The target is a bacterial phosphatidylethanolamine-binding protein.

Target sequence: MRLKSVFENNGFMPAKYTCDAGDNSPEFIIEDVPENTKSFAMTMEDRDSPIRAMVHWIIFNIPADTREMKENKVPQASIQGTNDYGKCSYKGPCPDSSIHRYEFKLFALDRVLEVDERTKKAELENLIRGRTLAEAILTGLYSRD

Starting binder: SMTIAEQIARLLERHVRRLLARNGVDDDELLDEARAVADEIVAAEGDIDRQLRLYNAAMEAVRREVRRQQ

All structures and binding effects here are computed rather than measured, and may be mistaken.

The first mutant combines H15K, Y55H and E60K. In the starting binder, His15 on helix 1 hydrogen-bonds to target Asp145, while on helix 3 Tyr55 rests against target Ile99 and Glu60 makes no lasting contact. The complex with this variant is predicted to be tighter than the starting one. Lys15 hydrogen-bonds to target Ser143 and the Ser97 backbone, His55 stays against Ile99, and Lys60 remains free. Lysine's reach into these loops may help, though no mutation is tested alone. All three carry forward into the current lead.

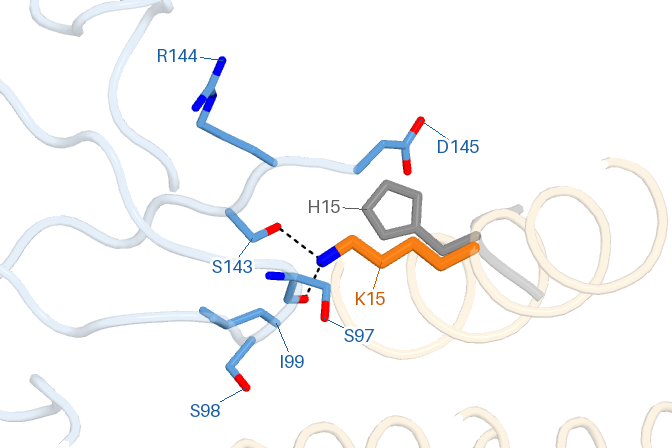
H15K beside target Ser97, Ser143 and Asp145, with the old side chain gray, the new one orange and target residues blue. Only one of the repeated predictions is pictured each time, with dashes for its possible hydrogen bonds; only those that persist from model to model count as bonds in the text.

Next come K15R, R22W and R63H. Binder Lys15 links target Ser97 and Ser143, while Arg22 grazes target Asp145 and Arg63 grazes target Ser97. Predicted affinity after these mutations stands below that of the current lead. Arg15 keeps lysine's partners and adds a hydrogen bond to the target's Arg144 backbone and a salt bridge to Asp145, but Trp22 and His63 find no partner. The extra polar bonds do not deliver a net gain, and the cause of the decline is unclear.

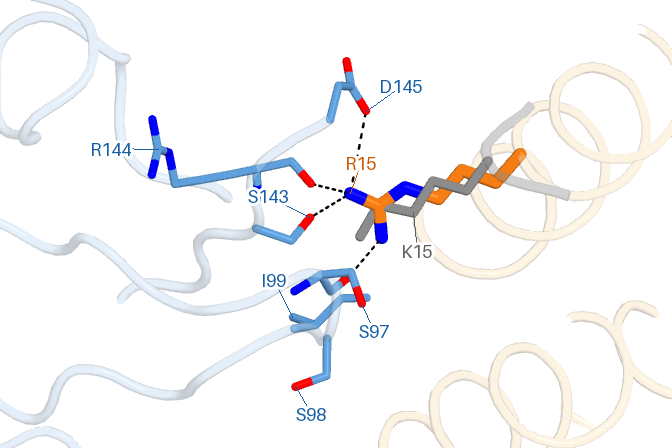
K15R among target Ser97, Ser143, Arg144 and Asp145.

Another mutant carries I4L, V62A and R63V. Binder Ile4, early in helix 1, lies against target Asn10 and Gly11; Val62 has no stable contact, and Arg63 only brushes target Ser97. Computed affinity following these mutations turns out higher. Leu4 meets target Asn10, Phe12 and Leu141, while Ala62 stays clear and Val63 remains marginal. Leucine may reach this hydrophobic patch more easily, but the credit cannot be separated. This mutant becomes the current lead.

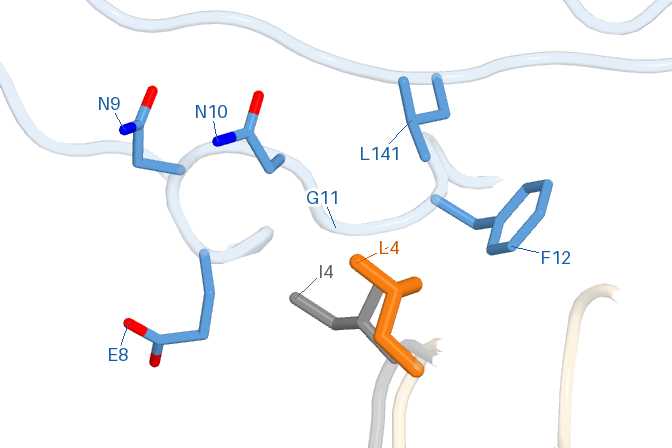
I4L near target Asn10, Gly11, Phe12 and Leu141.

R22H, I48W and N56H are tried together. Binder Arg22 now hydrogen-bonds to the backbone of target Asp145, and Ile48 skims target Asn10 and Leu141. Binder Asn56 sits against target Ser98 and hydrogen-bonds to the Ile99 backbone. The predicted effect on binding, judged against the current lead, is a large reduction. The binder can no longer be placed reliably, so new contacts cannot be read. Lost hydrogen bonds or crowding by tryptophan could be responsible.

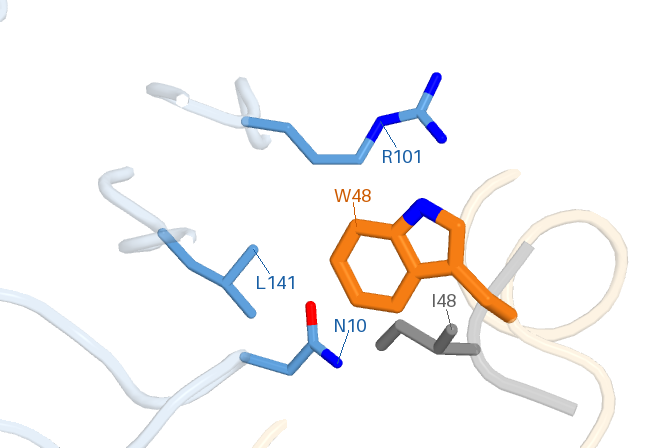
I48W with target Asn10, Arg101 and Leu141.

L52E, N56Q and M59H all fall on helix 3. Binder Leu52 nestles against target Ile99 and Arg101, Asn56 bonds to the Ile99 backbone, and Met59 leans on target Ser97. In this model, the mutations appear to leave the binder far worse at binding the target. No trustworthy arrangement of the complex emerges. Glutamate would put a charge against hydrophobic Ile99, and the longer glutamine could misplace its amide, but neither effect is isolated.

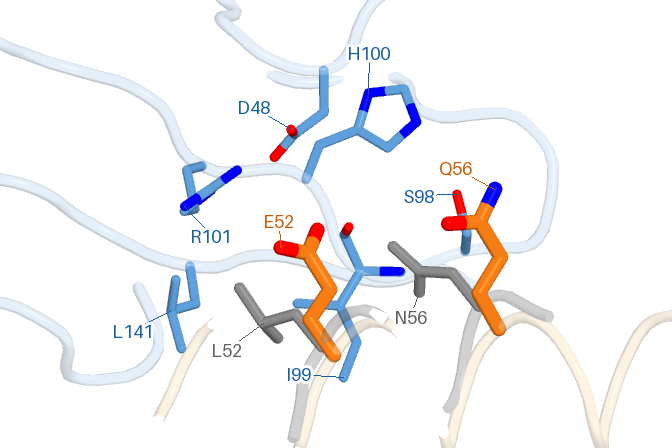
L52E and N56Q with target Ser98, Ile99, Arg101 and Leu141.

The next mutant has E13V, R35K and V63I. Binder Glu13 on helix 1 and Arg35 on helix 2 have no persistent partner on the target, and Val63 grazes target Ser97. Should these mutations be adopted, the target is expected to be held about equally tightly. Val13 and Lys35 stay out of contact and Ile63 is as peripheral as valine, which probably explains the indifference. The current lead stays.

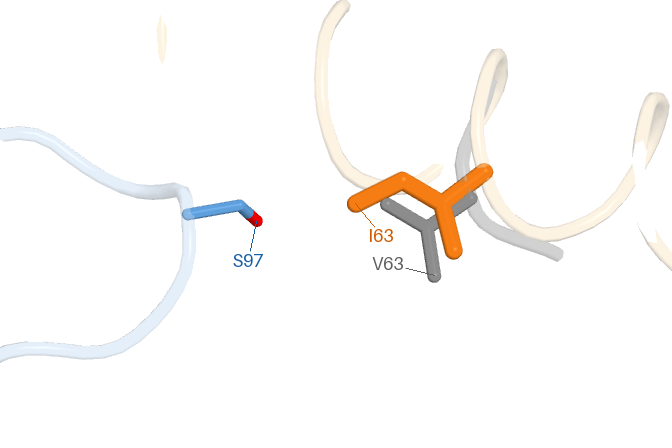
V63I beside target Ser97.

N56H is then tested alone, replacing the binder asparagine that touches target Ser98 and hydrogen-bonds to the Ile99 backbone. The complex with this variant is predicted to be less tight than with the current lead. His56 still lies against Ser98, but the backbone bond is gone. Asparagine's short amide probably has a length and orientation that the ring cannot reproduce, which also fits the failed mutants containing histidine or glutamine here.

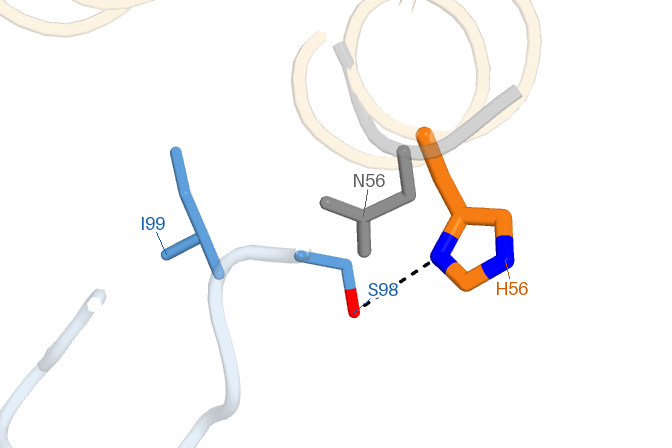
N56H beside target Ser98 and Ile99.

L52S changes only the binder leucine that lies against target Ile99 and Arg101. Modelled affinity after L52S stands far below that of the current lead. Ser52 hardly reaches either residue. Leucine likely buries Ile99 and the nonpolar stem of Arg101, a job that a small polar side chain cannot do. Losing that cover could also account for the result with glutamate.

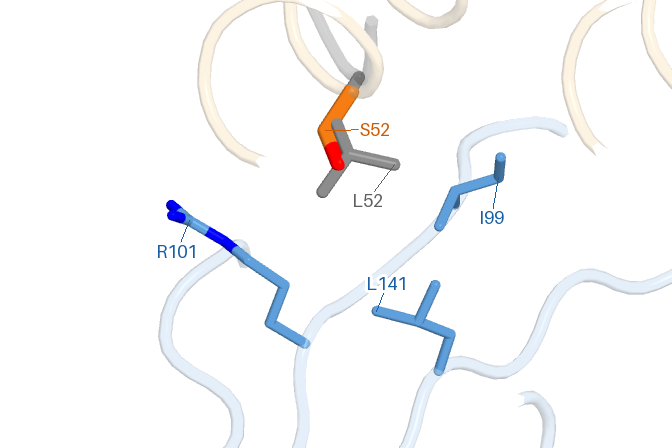
L52S with target Ile99, Arg101 and Leu141.

I48W, L52W and K60Q follow. Binder Ile48 lightly touches target Asn10 and Leu141, Leu52 covers target Ile99 and Arg101, and Lys60 brushes target Ser98. Predicted affinity following these mutations turns out much lower. The calculation cannot settle on a bound position. Two bulky rings a helical turn apart may prevent helix 3 from seating, suggesting that fit matters along with hydrophobicity, though neither tryptophan is tested separately.

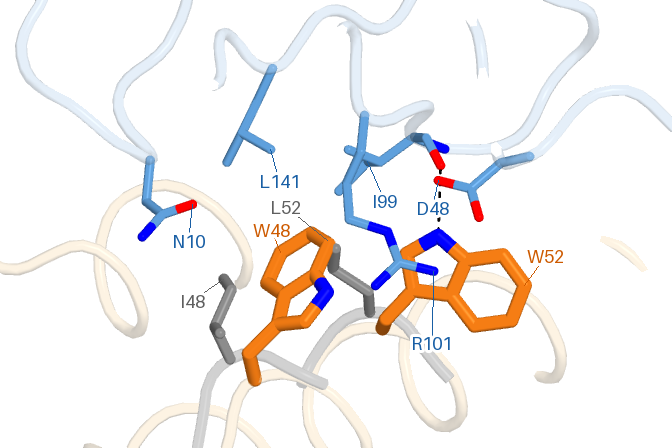
L52W and I48W with target Asn10, Ile99, Arg101 and Leu141.

Another mutant combines L4I, H55A and K60E. Binder Leu4 contacts target Asn10, Phe12 and Leu141, His55 rests on target Ile99, and Lys60 skims target Ser98. The computed effect on binding, judged against the current lead, is roughly neutral. Ile4 returns to Asn10 and Gly11, Ala55 only grazes Ile99, and Glu60 loses touch. Binder Gln7 and Ile8 pick up Phe12 and Leu141 respectively, perhaps compensating, although Ile8 leaves Ile99. Leu4, His55 and Lys60 thus seem replaceable, but they are retained.

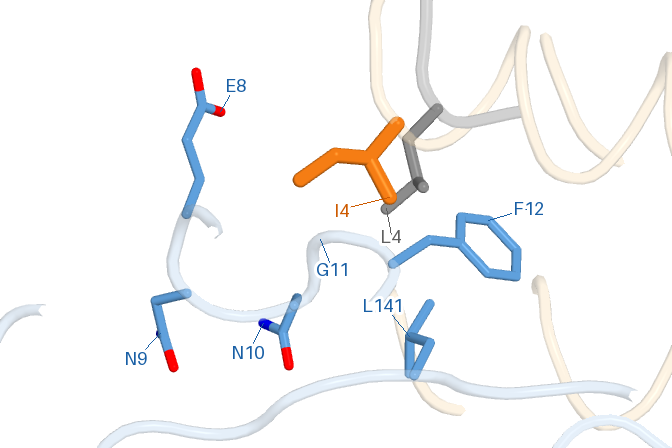
L4I near target Asn10, Gly11, Phe12 and Leu141.

Q7Y replaces a helix 1 glutamine that makes slight contact with target Phe12. In this model, Q7Y appears to leave the binder no better or worse at binding the target. Tyr7 settles against Phe12, while binder Leu4 loses target Leu141. Aromatic rings often pair well, but binder Ile8 and Leu11 already cover Phe12, perhaps leaving little to gain. Gln7 is kept.

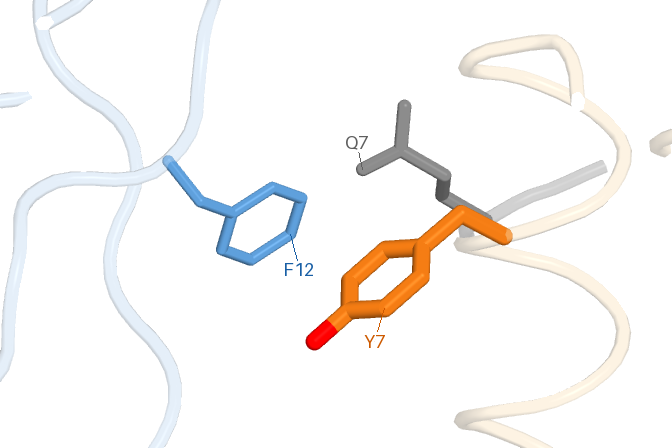
Q7Y beside target Phe12.

R22H alone replaces the binder arginine that hydrogen-bonds to the backbone of target Asp145. Should R22H be adopted, the target is predicted to be held about as tightly as by the current lead. His22 makes no lasting contact, so this bond at the target's C-terminus seems dispensable, and the mutation is not kept. Since N56H alone causes a smaller loss than R22H, I48W and N56H together, suspicion for the remainder falls on Trp48 or on the combination.

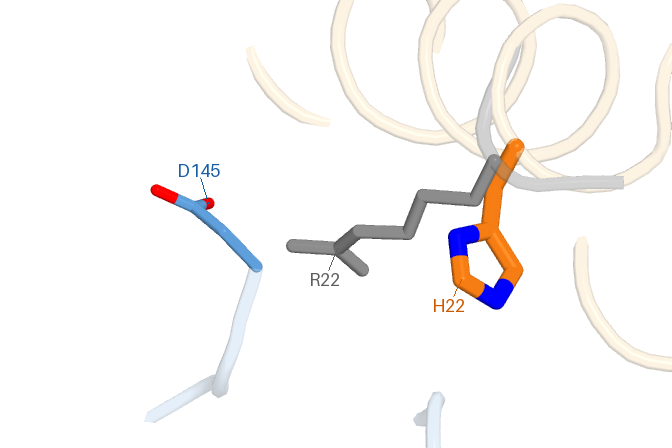
R22H near target Asp145.

Q51M changes a helix 3 glutamine that has no stable contact with the target. The complex with the Q51M variant is predicted to be tighter than with the current lead. Met51 has no stable contact either, and binder Leu4 loses target Leu141, so the contacts do not explain the gain. Methionine might support the binder's own fold beside Leu52, but that is conjecture. This mutant becomes the current lead.

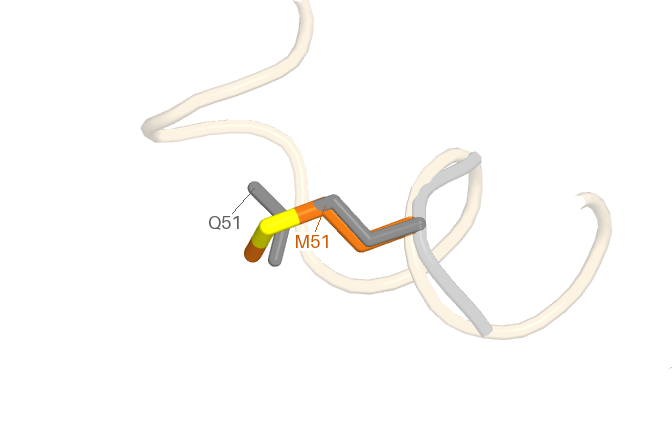
Q51M, with no target residue close enough to be drawn.

A38G, I48L and V63I come next. Binder Ala38 on helix 2 does not engage the target, Ile48 brushes target Asn10 and Leu141, and Val63 grazes target Ser97. Predicted affinity after these mutations stands about level with that of the current lead. Leu48 sits more snugly against both its neighbours and binder Leu4 regains Leu141, while Gly38 and Ile63 add no contact. Either the closer fit is worth little or glycine's tendency to loosen helices offsets it. None is carried forward.

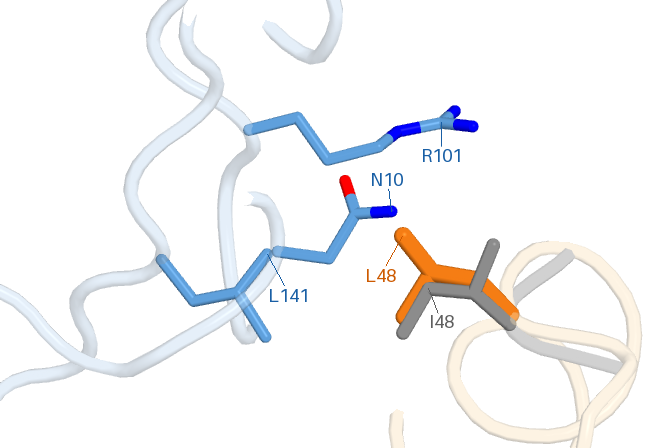
I48L with target Asn10, Arg101 and Leu141.

I48L is also tried with R17E and R35K. Binder Arg17 and Arg35 lack regular target partners, and Ile48 again only skims target Asn10 and Leu141. Computed affinity following these mutations turns out essentially unchanged. Glu17 and Lys35 remain unengaged. Leu48 rests against Asn10 as binder Leu4 loses it, and binder Arg22 gains a salt bridge to target Asp145. With no gain even without Gly38, leucine seems merely tolerated at position 48, and the current lead stays.

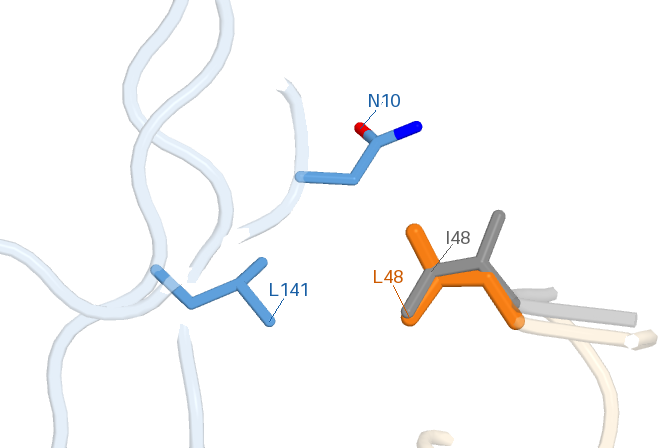
I48L with target Asn10 and Leu141.

V63I is tested alone, at the binder valine that just reaches target Ser97. The predicted effect on binding, judged against the current lead, is close to neutral. Ile63 makes the same glancing contact, and binder Leu4 regains target Leu141. An extra methyl group probably buries little beside a polar loop residue, so Val63 stays.

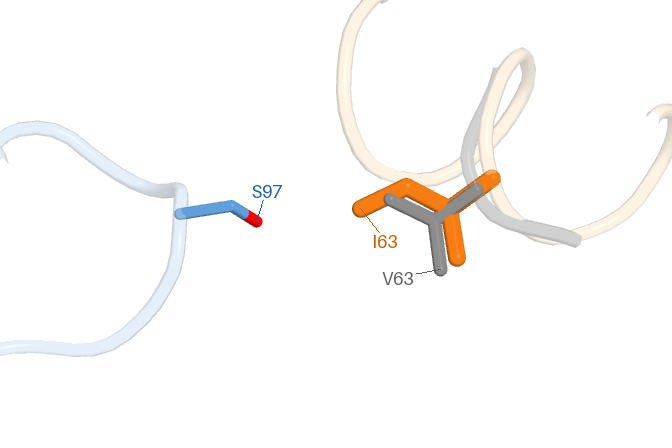
V63I beside target Ser97.

The best design overall is the Q51M mutant, which carries I4L, H15K, Q51M, Y55H, E60K, V62A and R63V. It is predicted to bind far better than the starting binder, with a confidently modelled interface.

Final binder: SMTLAEQIARLLERKVRRLLARNGVDDDELLDEARAVADEIVAAEGDIDRMLRLHNAAMKAAVREVRRQQ

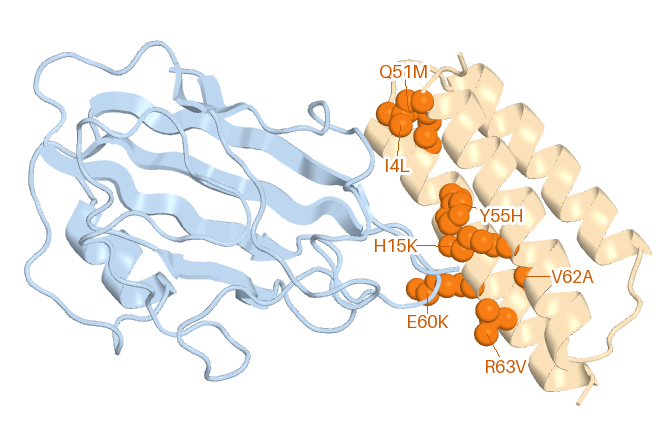
The whole final complex, with the target pale blue, the binder pale orange and side chains that differ from the start as orange spheres.

The predictions favor a binder that covers target Phe12 and Ile99 with medium-sized aliphatic side chains. Binder Leu52, against Ile99 and Arg101, is the clearest requirement. Ile8 and Leu11 cover Phe12 and Ile99, though neither is mutated here, and position 4 accepts leucine or isoleucine. Methionine is preferred to glutamine at 51, for reasons the contacts do not reveal.

Among polar contacts, the best supported is binder Asn56 bonding to the target's Ile99 backbone. Lys15, reaching target Ser97 and Ser143, is worth keeping, although its contribution is never isolated. The salt bridges from binder Asp49 to target Arg101 and from binder Arg14 to target Asp145 are present but untested. Binder positions 7, 22, 55, 60 and 63 tolerate some substitution, and extra contacts at 7 or 48 bring no predicted benefit.

The predictions argue against serine at binder position 52 and histidine at 56. On the weaker evidence of combined mutants, they also discourage glutamate or tryptophan at 52, glutamine at 56 and tryptophan at 48.